# Mutating a nanobody against a Meloidogyne BTB domain-containing protein

The target is a BTB domain-containing protein from the Meloidogyne incognita group.

Target sequence: MMNSMGRKYEDNEDRLRILKKSFIKMFEKETLADFVIKIDDETINTHRCVLAQNSEVFKRMLGQNMIEAKIGEIKIVDCSIDCFRAMLEFFYSGEIEINTFEKLGEDLYAIADKYEVVTLKEVCEQYMAMSIKFFAISFV

Starting nanobody, numbered sequentially along the chain: QVQLQESGGGLVQAGGSLRLSCAASGSLSSVYYWTWYRQAPGKQREWVATMTRRGALLYASSVEGRFTLSRDNAKNTVYLQMNSLKPEDTAVYYCNLYQSGVDYWGQGTQVTVSS

Predicted structure:
Amino acid sequence: MMNSMGRKYEDNEDRLRILKKSFIKMFEKETLADFVIKIDDETINTHRCVLAQNSEVFKRMLGQNMIEAKIGEIKIVDCSIDCFRAMLEFFYSGEIEINTFEKLGEDLYAIADKYEVVTLKEVCEQYMAMSIKFFAISFV
Amino acid sequence: QVQLQESGGGLVQAGGSLRLSCAASGSLSSVYYWTWYRQAPGKQREWVATMTRRGALLYASSVEGRFTLSRDNAKNTVYLQMNSLKPEDTAVYYCNLYQSGVDYWGQGTQVTVSS
């Protein structure tokens, strides 16, 4: 008896890939962007709903009682543009490139903790755990 | 159950500095956010700056580079250092503490910047 679940899972993976591309395109094209992040004299146009869905800090800050939500911008002074941009791209794609982990891994964990991004913290912890295991095996 | 006491307001000339303090007392369990707001006469309350439990620092663009948040955990106090003050910074400044789903407010402290 064939497992129809297997075909369902393959179709679902294709749909997930299509959804990821759509969100990445929304970020790259700034489609209906409604919020501005300012860091190091740089600006990043982004979406309130994406910020709030992924970060408890932004969920609180973009709530009904926060004035900055009306003016649409926030200045951030406590992290690098490279690190914040990598986290923001993760919100849209669900992915961090391996080269980014190699360059920014500890900083990514720190920013994910600071901005209370549980999903990115978990991804960073998994990367660090795998790197420690691989490193120990390589010391033969 | 939480009481907030602001202090450090006053009259200062443009270009001057003030440091506001907000001391918390009472049932402090899990403080998520410390926030400063300000309200000038006839205007809506304006967000100024927030420090999160985990140390994220966020500022309104209008105070960027001039205002700095800090905290003293031993005293349960946050500070707003205000430098290069402008007449436009004249307002009543309110401290807000958010914990356990509840916002707590101080009484406000007047800051007046003369030209």

All structures and binding effects described here are computed, and none has been measured.

## The CDR loops and the target's helices

Trial 1 applies S29→G/Y33→E to CDR1 of the starting design, the first parent. S29 has no lasting target contact, while Y33 hydrogen-bonds to the backbone of target E56 and rests against target V57 and R60. With these mutations, the binder is predicted to bind the target far more readily, and it becomes the parent. E33 forms a salt bridge with target R60, and G29 makes no steady contact. The new charge pair is the likely reason, although glycine could also contribute by changing the loop's shape.

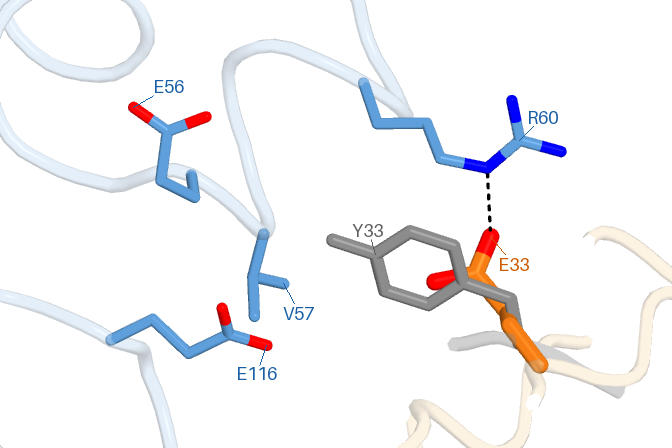
Y33→E near target E56, V57 and R60, with the old side chain in gray, the new one in orange and target residues in blue. Only one of the repeated predictions is pictured each time, with dashes for its possible hydrogen bonds; the text counts only contacts that most of the models share.

Trial 2 tests A56→M/L57→N in CDR2. Binder A56 sits against target K114 and Y115, while L57 touches target V77 and makes a backbone hydrogen bond to target D78. Under this pair, predicted affinity falls steeply, so the parent stays. No reliable binding pose emerges. Methionine may be too long for alanine's space, or asparagine too polar for the neighboring valine.

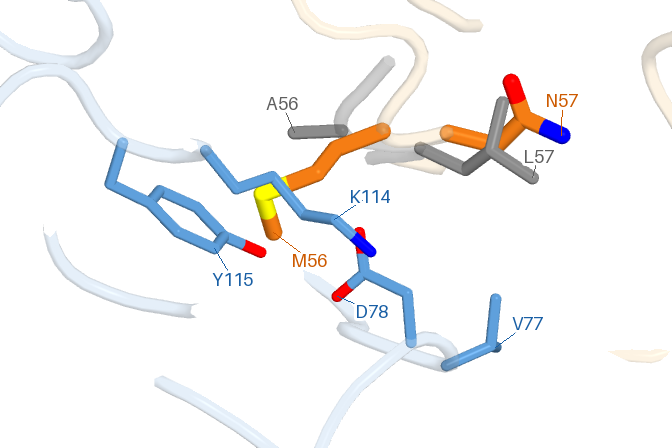
A56→M/L57→N laid onto the parent's pose, with target V77, D78, K114 and Y115.

Trial 3 combines V31→L in CDR1 with D103→N in CDR3. V31 has no stable target contact, and D103 forms a salt bridge with target R60. Bearing these substitutions, the binder has about the same predicted strength, and the parent is kept. L31 remains uninvolved, while N103 hydrogen-bonds to target Q64. That bond may offset the lost bridge, especially with binder E33 available to pair with the arginine.

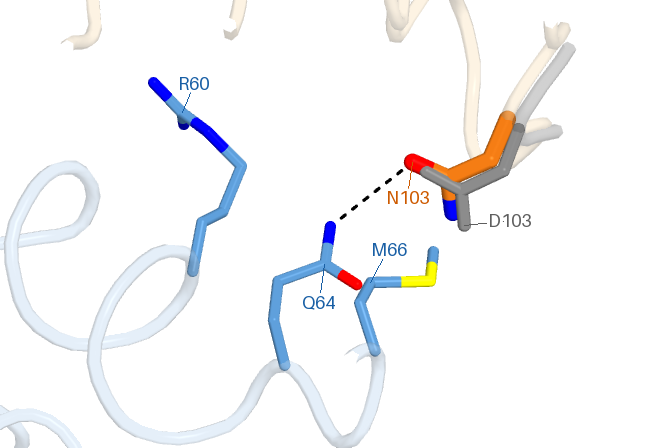
D103→N beside target R60, Q64 and M66.

## CDR2 and the hydrophobic patch

Trial 4 introduces R54→W/L58→F. Binder R54 lies along target D113, K114 and E116, forming a salt bridge with D113. Binder L58 nestles against target M61, I76 and Y115. Carrying both aromatics, the binder is expected to bind much less readily, and they are discarded. The model cannot place it with confidence. Tryptophan removes a charge that complements the acidic residues, and phenylalanine may crowd the hydrophobic patch.

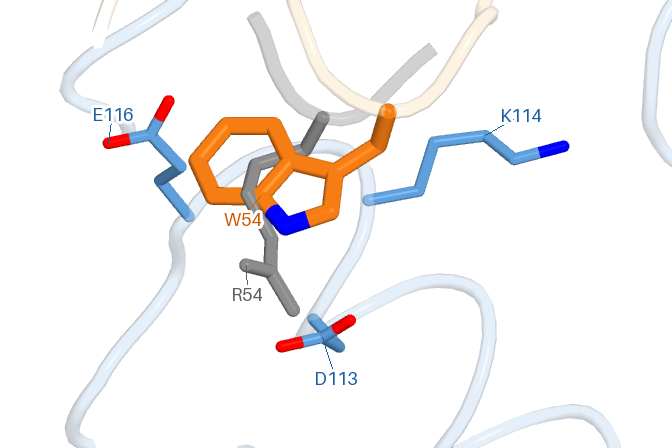
R54→W superimposed on the parent's pose, near target D113, K114 and E116.

Trial 5 makes T52→A/L58→I. Binder T52 touches target V57, and L58 occupies the patch formed by target M61, I76 and Y115. Under these mutations, computed affinity moves upward, and both pass into the new parent. A52 still touches target V57. I58 keeps leucine's partners and adds target I74, though binder L57 loses its packing against target V77. Isoleucine branches closer to the backbone and may fit the patch better, while alanine removes a hydroxyl from beside a nonpolar residue. Either could account for the gain.

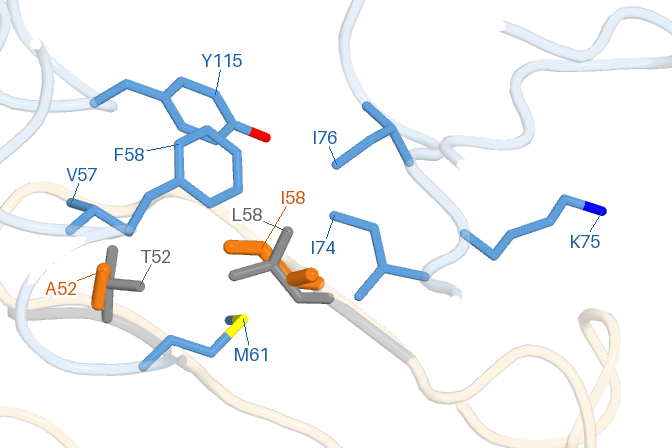
T52→A/L58→I among target V57, M61, I74, I76 and Y115.

Trial 6 tries R54→S/I58→V. Binder R54 pairs with target D113, though it also lies near the like charge of target K121. I58 contacts target M61, I74, I76 and Y115. Bearing these substitutions, the binder is predicted to bind far less strongly, leaving the parent in place. Its pose is uncertain. Serine cannot reproduce the salt bridge, and valine, one carbon smaller than isoleucine, may underfill the patch.

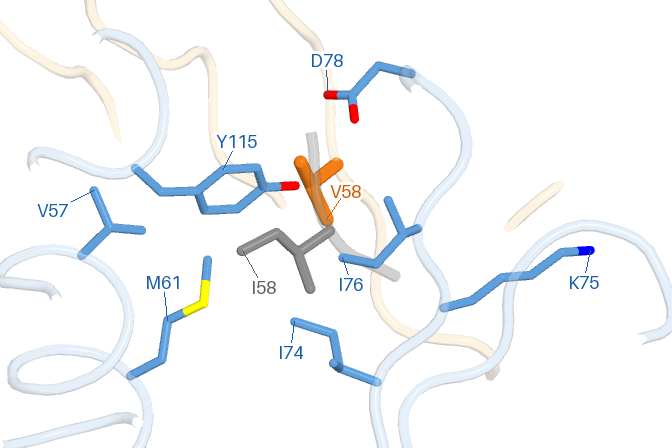
I58→V with target M61, I74, I76 and Y115.

Trial 7 pairs A52→F/I58→E, replacing the binder's alanine beside target V57 and its isoleucine in the hydrophobic patch. With this pair, the binder is expected to engage the target much less readily, and the parent stands. No dependable pose is found. Burying glutamate among nonpolar side chains is usually costly, and phenylalanine may not fit where alanine and threonine do.

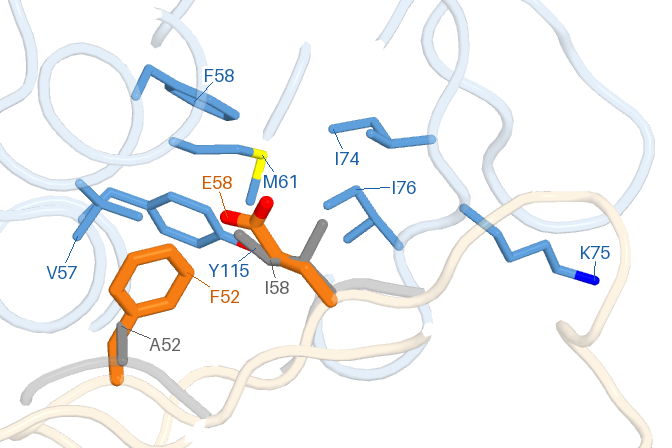
A52→F/I58→E overlaid on the parent's pose, with target V57, M61, I74, I76 and Y115.

## Around target R60 and the neighboring strand

Trial 8 joins L28→I in CDR1 to D103→N. L28 has no persistent target contact, and D103 bridges to target R60. Under these mutations, modelled affinity hardly moves, so neither is adopted. I28 makes no steady contact, N103 again hydrogen-bonds to target Q64, and binder R53 now touches the like-charged target R60. Together with trial 3, this suggests that position 103 can do without its charge.

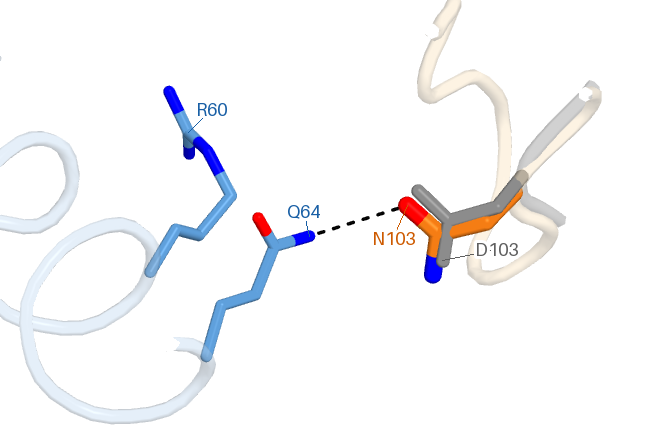
D103→N near target R60 and Q64.

Trial 9 applies Y59→Q in CDR2 and S100→D in CDR3. Binder Y59 makes a backbone-to-backbone hydrogen bond with target K75, on a strand, and leans on target V77. S100 has no regular target contact. Bearing these substitutions, the binder is predicted to bind more strongly, and it takes over as parent. Q59 retains both interactions and also lies against K75, while D100 makes no steady contact.

The binder's framework gains contacts too: Y37 hydrogen-bonds to target E68, W47 touches that same residue, and R45 meets target I67. Glutamine's flexible side chain may suit the strand, but the gain could also come from this broader fit or indirectly from D100.

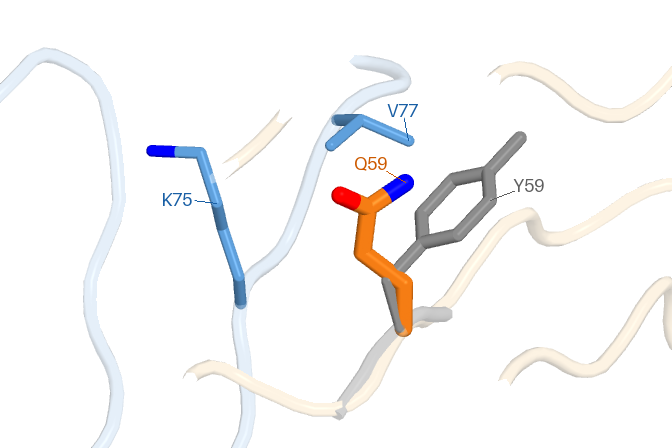
Y59→Q beside target K75 and V77.

Trial 10 tests E33→T/G55→A. Binder E33 holds its salt bridge with target R60, and G55 only grazes target D78 and K114. With these changes, predicted binding is far weaker, and the parent is retained. The variant has no trustworthy pose. Threonine gives up the charge pair, and alanine may strain a CDR2 turn that relies on glycine's backbone freedom.

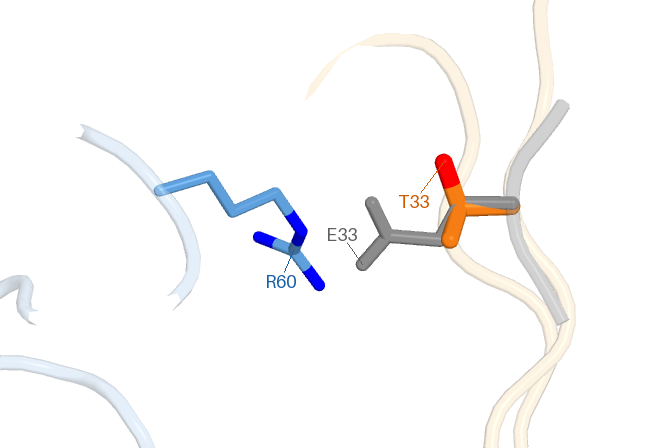
E33→T placed on the parent's pose, next to target R60.

## CDR2 from the acidic residues to the strand

Trial 11 makes R53→S/Q59→S. Binder R53 forms a salt bridge with target E116, while Q59 bonds to the backbone of target K75 and lies against K75 and V77. Under this pair, predicted affinity moves downward, so the parent stays. S53 offers E116 only a hydrogen bond. S59 keeps the backbone bond but loses the packing, and binder L57 loses a backbone bond to target V77. Serine appears to supply too little charge at one site and too little reach at the other.

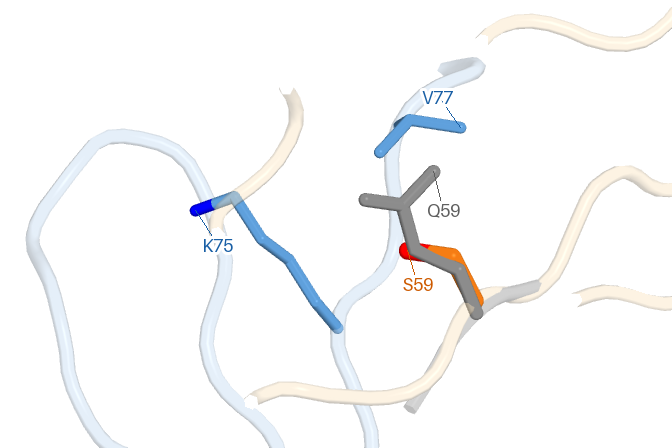
Q59→S with target K75 and V77.

Trial 12 combines R54→S with Y98→I in CDR3. Binder R54 pairs with target D113, and Y98 rests against target R60. Bearing these substitutions, the binder is expected to bind much less strongly, and both are dropped. No convincing pose remains. The S54 shared with trial 6 points toward the missing arginine, though losing an aromatic ring beside target R60 may also matter.

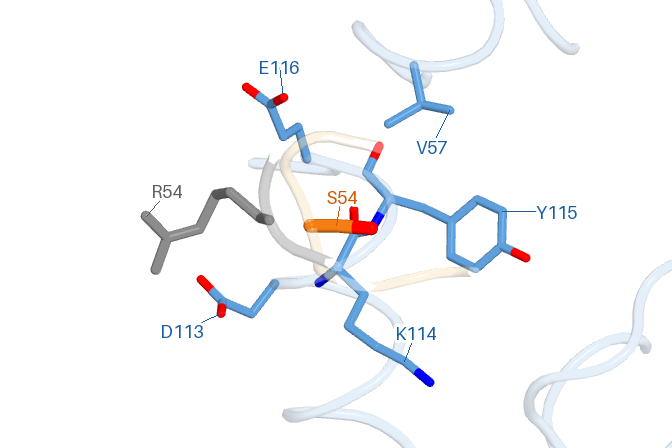
R54→S laid onto the parent's pose, near target D113, K114, Y115 and E116.

Trial 13 introduces R53→F/R54→K, replacing the binder's arginines that bridge to target E116 and D113, respectively. Carrying this pair, the binder is predicted to bind less readily, and the parent is unchanged. K54 preserves arginine's contacts, including the salt bridge, but F53 merely brushes E116. Binder L57 also loses its backbone bond to target V77, and D103 its bridge to target R60. The lost charge at 53 is a plausible cause, although lysine is not tested alone.

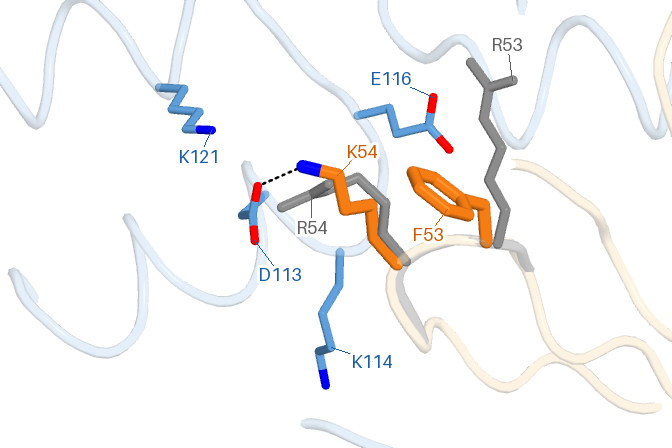
R53→F/R54→K among target D113, K114, E116 and K121.

Trial 14 tries R54→H/Q59→S, altering the binder's partners for target D113 and for target K75 and V77. Under these mutations, computed affinity drops sharply, and neither is kept. H54 touches target K114 and E116 but no longer D113, and S59 retains only its backbone bond. Binder Y37 and R45 also lose their contacts with the target's I67 and E68 loop. Histidine, shorter and mostly neutral, probably cannot stand in for arginine as lysine appears to.

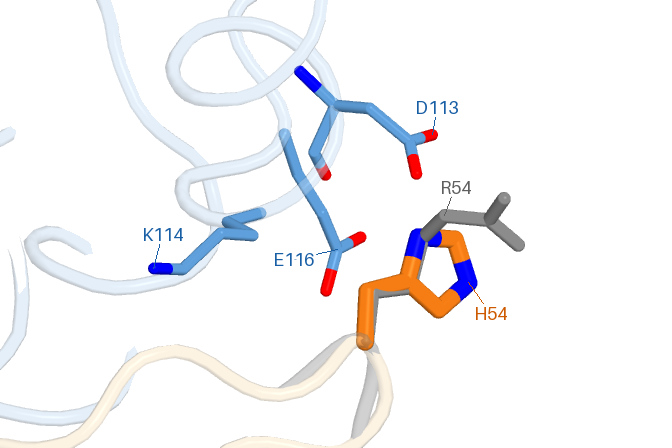
R54→H beside target D113, K114 and E116.

Trial 15 pairs G55→W/I58→D. Binder G55 skims target D78 and K114, and I58 fills the hydrophobic patch. Bearing these substitutions, the binder has far lower predicted strength, so the parent stands. Its placement is unresolved. Aspartate likely pays the same burial cost as glutamate, while tryptophan adds considerable bulk to a turn that may need glycine.

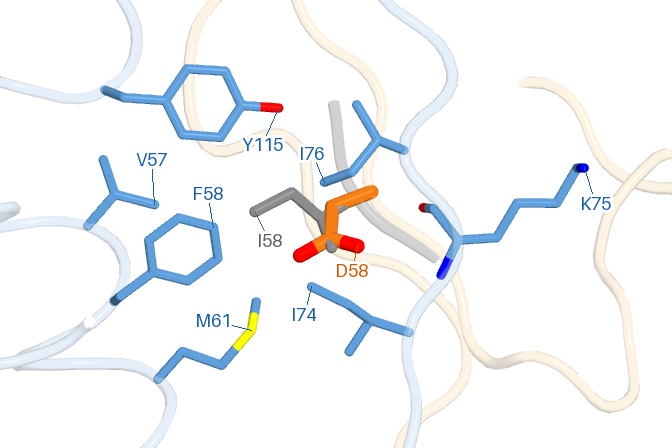
I58→D overlaid on the parent's pose, with target M61, I74, I76 and Y115.

Trial 16 applies L57→H/Q59→T. Binder L57 makes backbone hydrogen bonds to target V77 and D78 and rests on D78, while Q59 lies along target K75 and V77. With these mutations, the binder is expected to bind less readily, and the parent is kept. H57 touches V77 and keeps the D78 bond but loses the one to V77. T59 retains only the backbone bond to K75.

In the framework, binder Q44 and R45 find new contacts around target E68 and A69, but those gained in trial 9 disappear. The loss may reflect a looser fit along the strand, where threonine, like serine, seems too short.

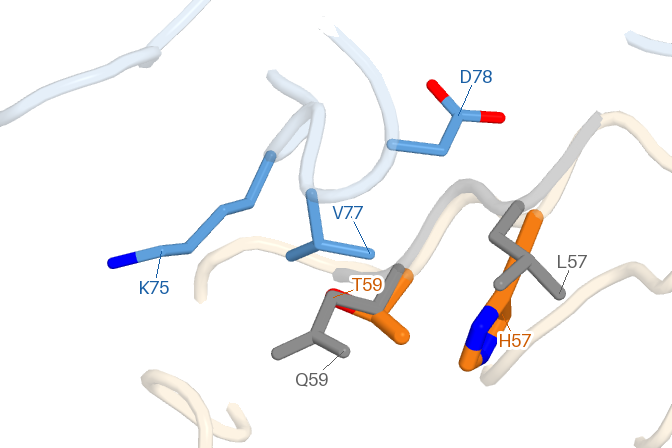
L57→H/Q59→T with target K75, V77 and D78.

Trial 17 tests R54→Y/Y98→F. Binder R54 supplies the salt bridge to target D113, and Y98 lies against target R60. Under this pair, modelled affinity falls a long way, and the parent remains. The prediction settles on no clear pose. F98 keeps the ring and loses only a hydroxyl, so the missing charge at 54 is the likelier cause.

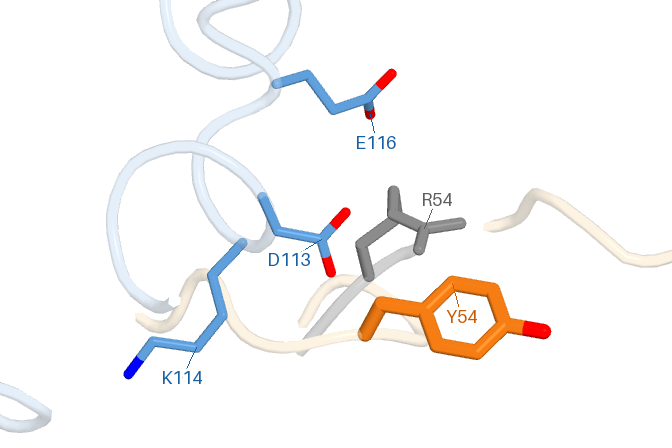
R54→Y superimposed on the parent's pose, near target D113, K114 and E116.

Trial 18 makes R53→G/A56→F. Binder R53 bridges to target E116, and A56 tucks against target K114 and Y115. Bearing these substitutions, the binder is predicted to bind far less strongly, and neither is carried forward. It cannot be positioned reliably. Glycine removes the salt bridge, and phenylalanine, like methionine earlier, may overfill alanine's space.

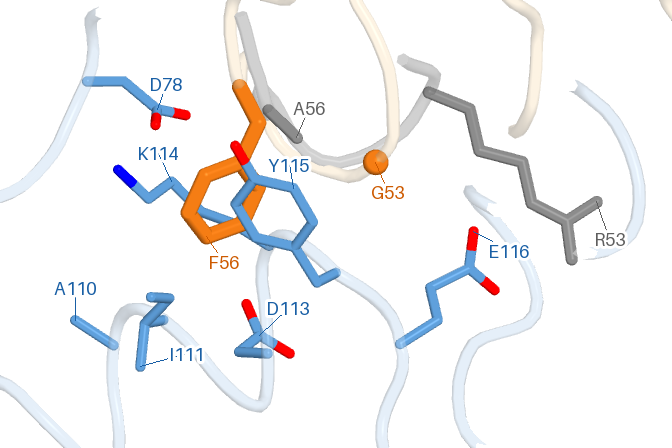
R53→G/A56→F placed on the parent's pose, with target D78, K114, Y115 and E116.

## The interface as a whole

The best design comes from trial 9 and carries S29→G/Y33→E/T52→A/L58→I/Y59→Q/S100→D. Its interface is modelled with confidence, and its predicted binding is far better than that of the starting design.

Final sequence: QVQLQESGGGLVQAGGSLRLSCAASGSLGSVYEWTWYRQAPGKQREWVATMARRGALIQASSVEGRFTLSRDNAKNTVYLQMNSLKPEDTAVYYCNLYQDGVDYWGQGTQVTVSS

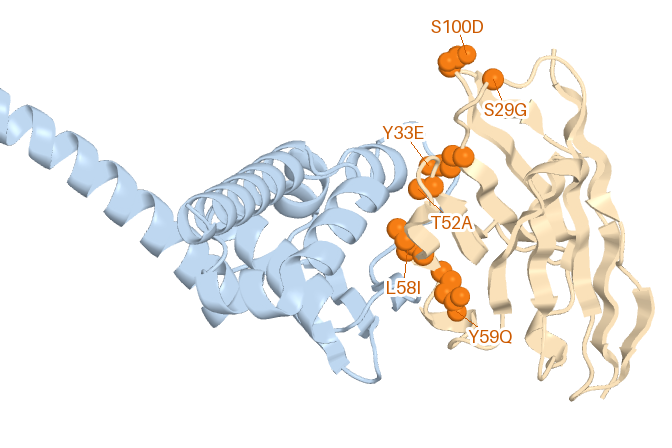
The final complex, with the target in pale blue, the binder in pale orange and side chains that differ from the start as orange spheres.

Because every trial changes two residues, preferences at single positions are inferences. The predictions favor complementary charges: glutamate at binder position 33 for target R60, and arginines at 53 and 54 for target E116 and D113. Lysine preserves the bridge at 54, whereas every variant without a positive charge there fares much worse. Position 103 appears to accept either aspartate or asparagine.

The predictions also favor isoleucine at binder position 58 against target M61, I74, I76 and Y115, with small residues at 52 and 56 and glycine at 55. Along target K75 to D78, they favor L57 and Q59, which combine backbone hydrogen bonds with side-chain packing. Binder Y98 against target R60, and framework Y37, R45 and W47 around target I67 and E68, are worth preserving. The changes to avoid, by these predictions, are acidic, aromatic or undersized residues at 58, bulk at 52, 55 or 56, short side chains at 59, and loss of charge at 33, 53 or 54.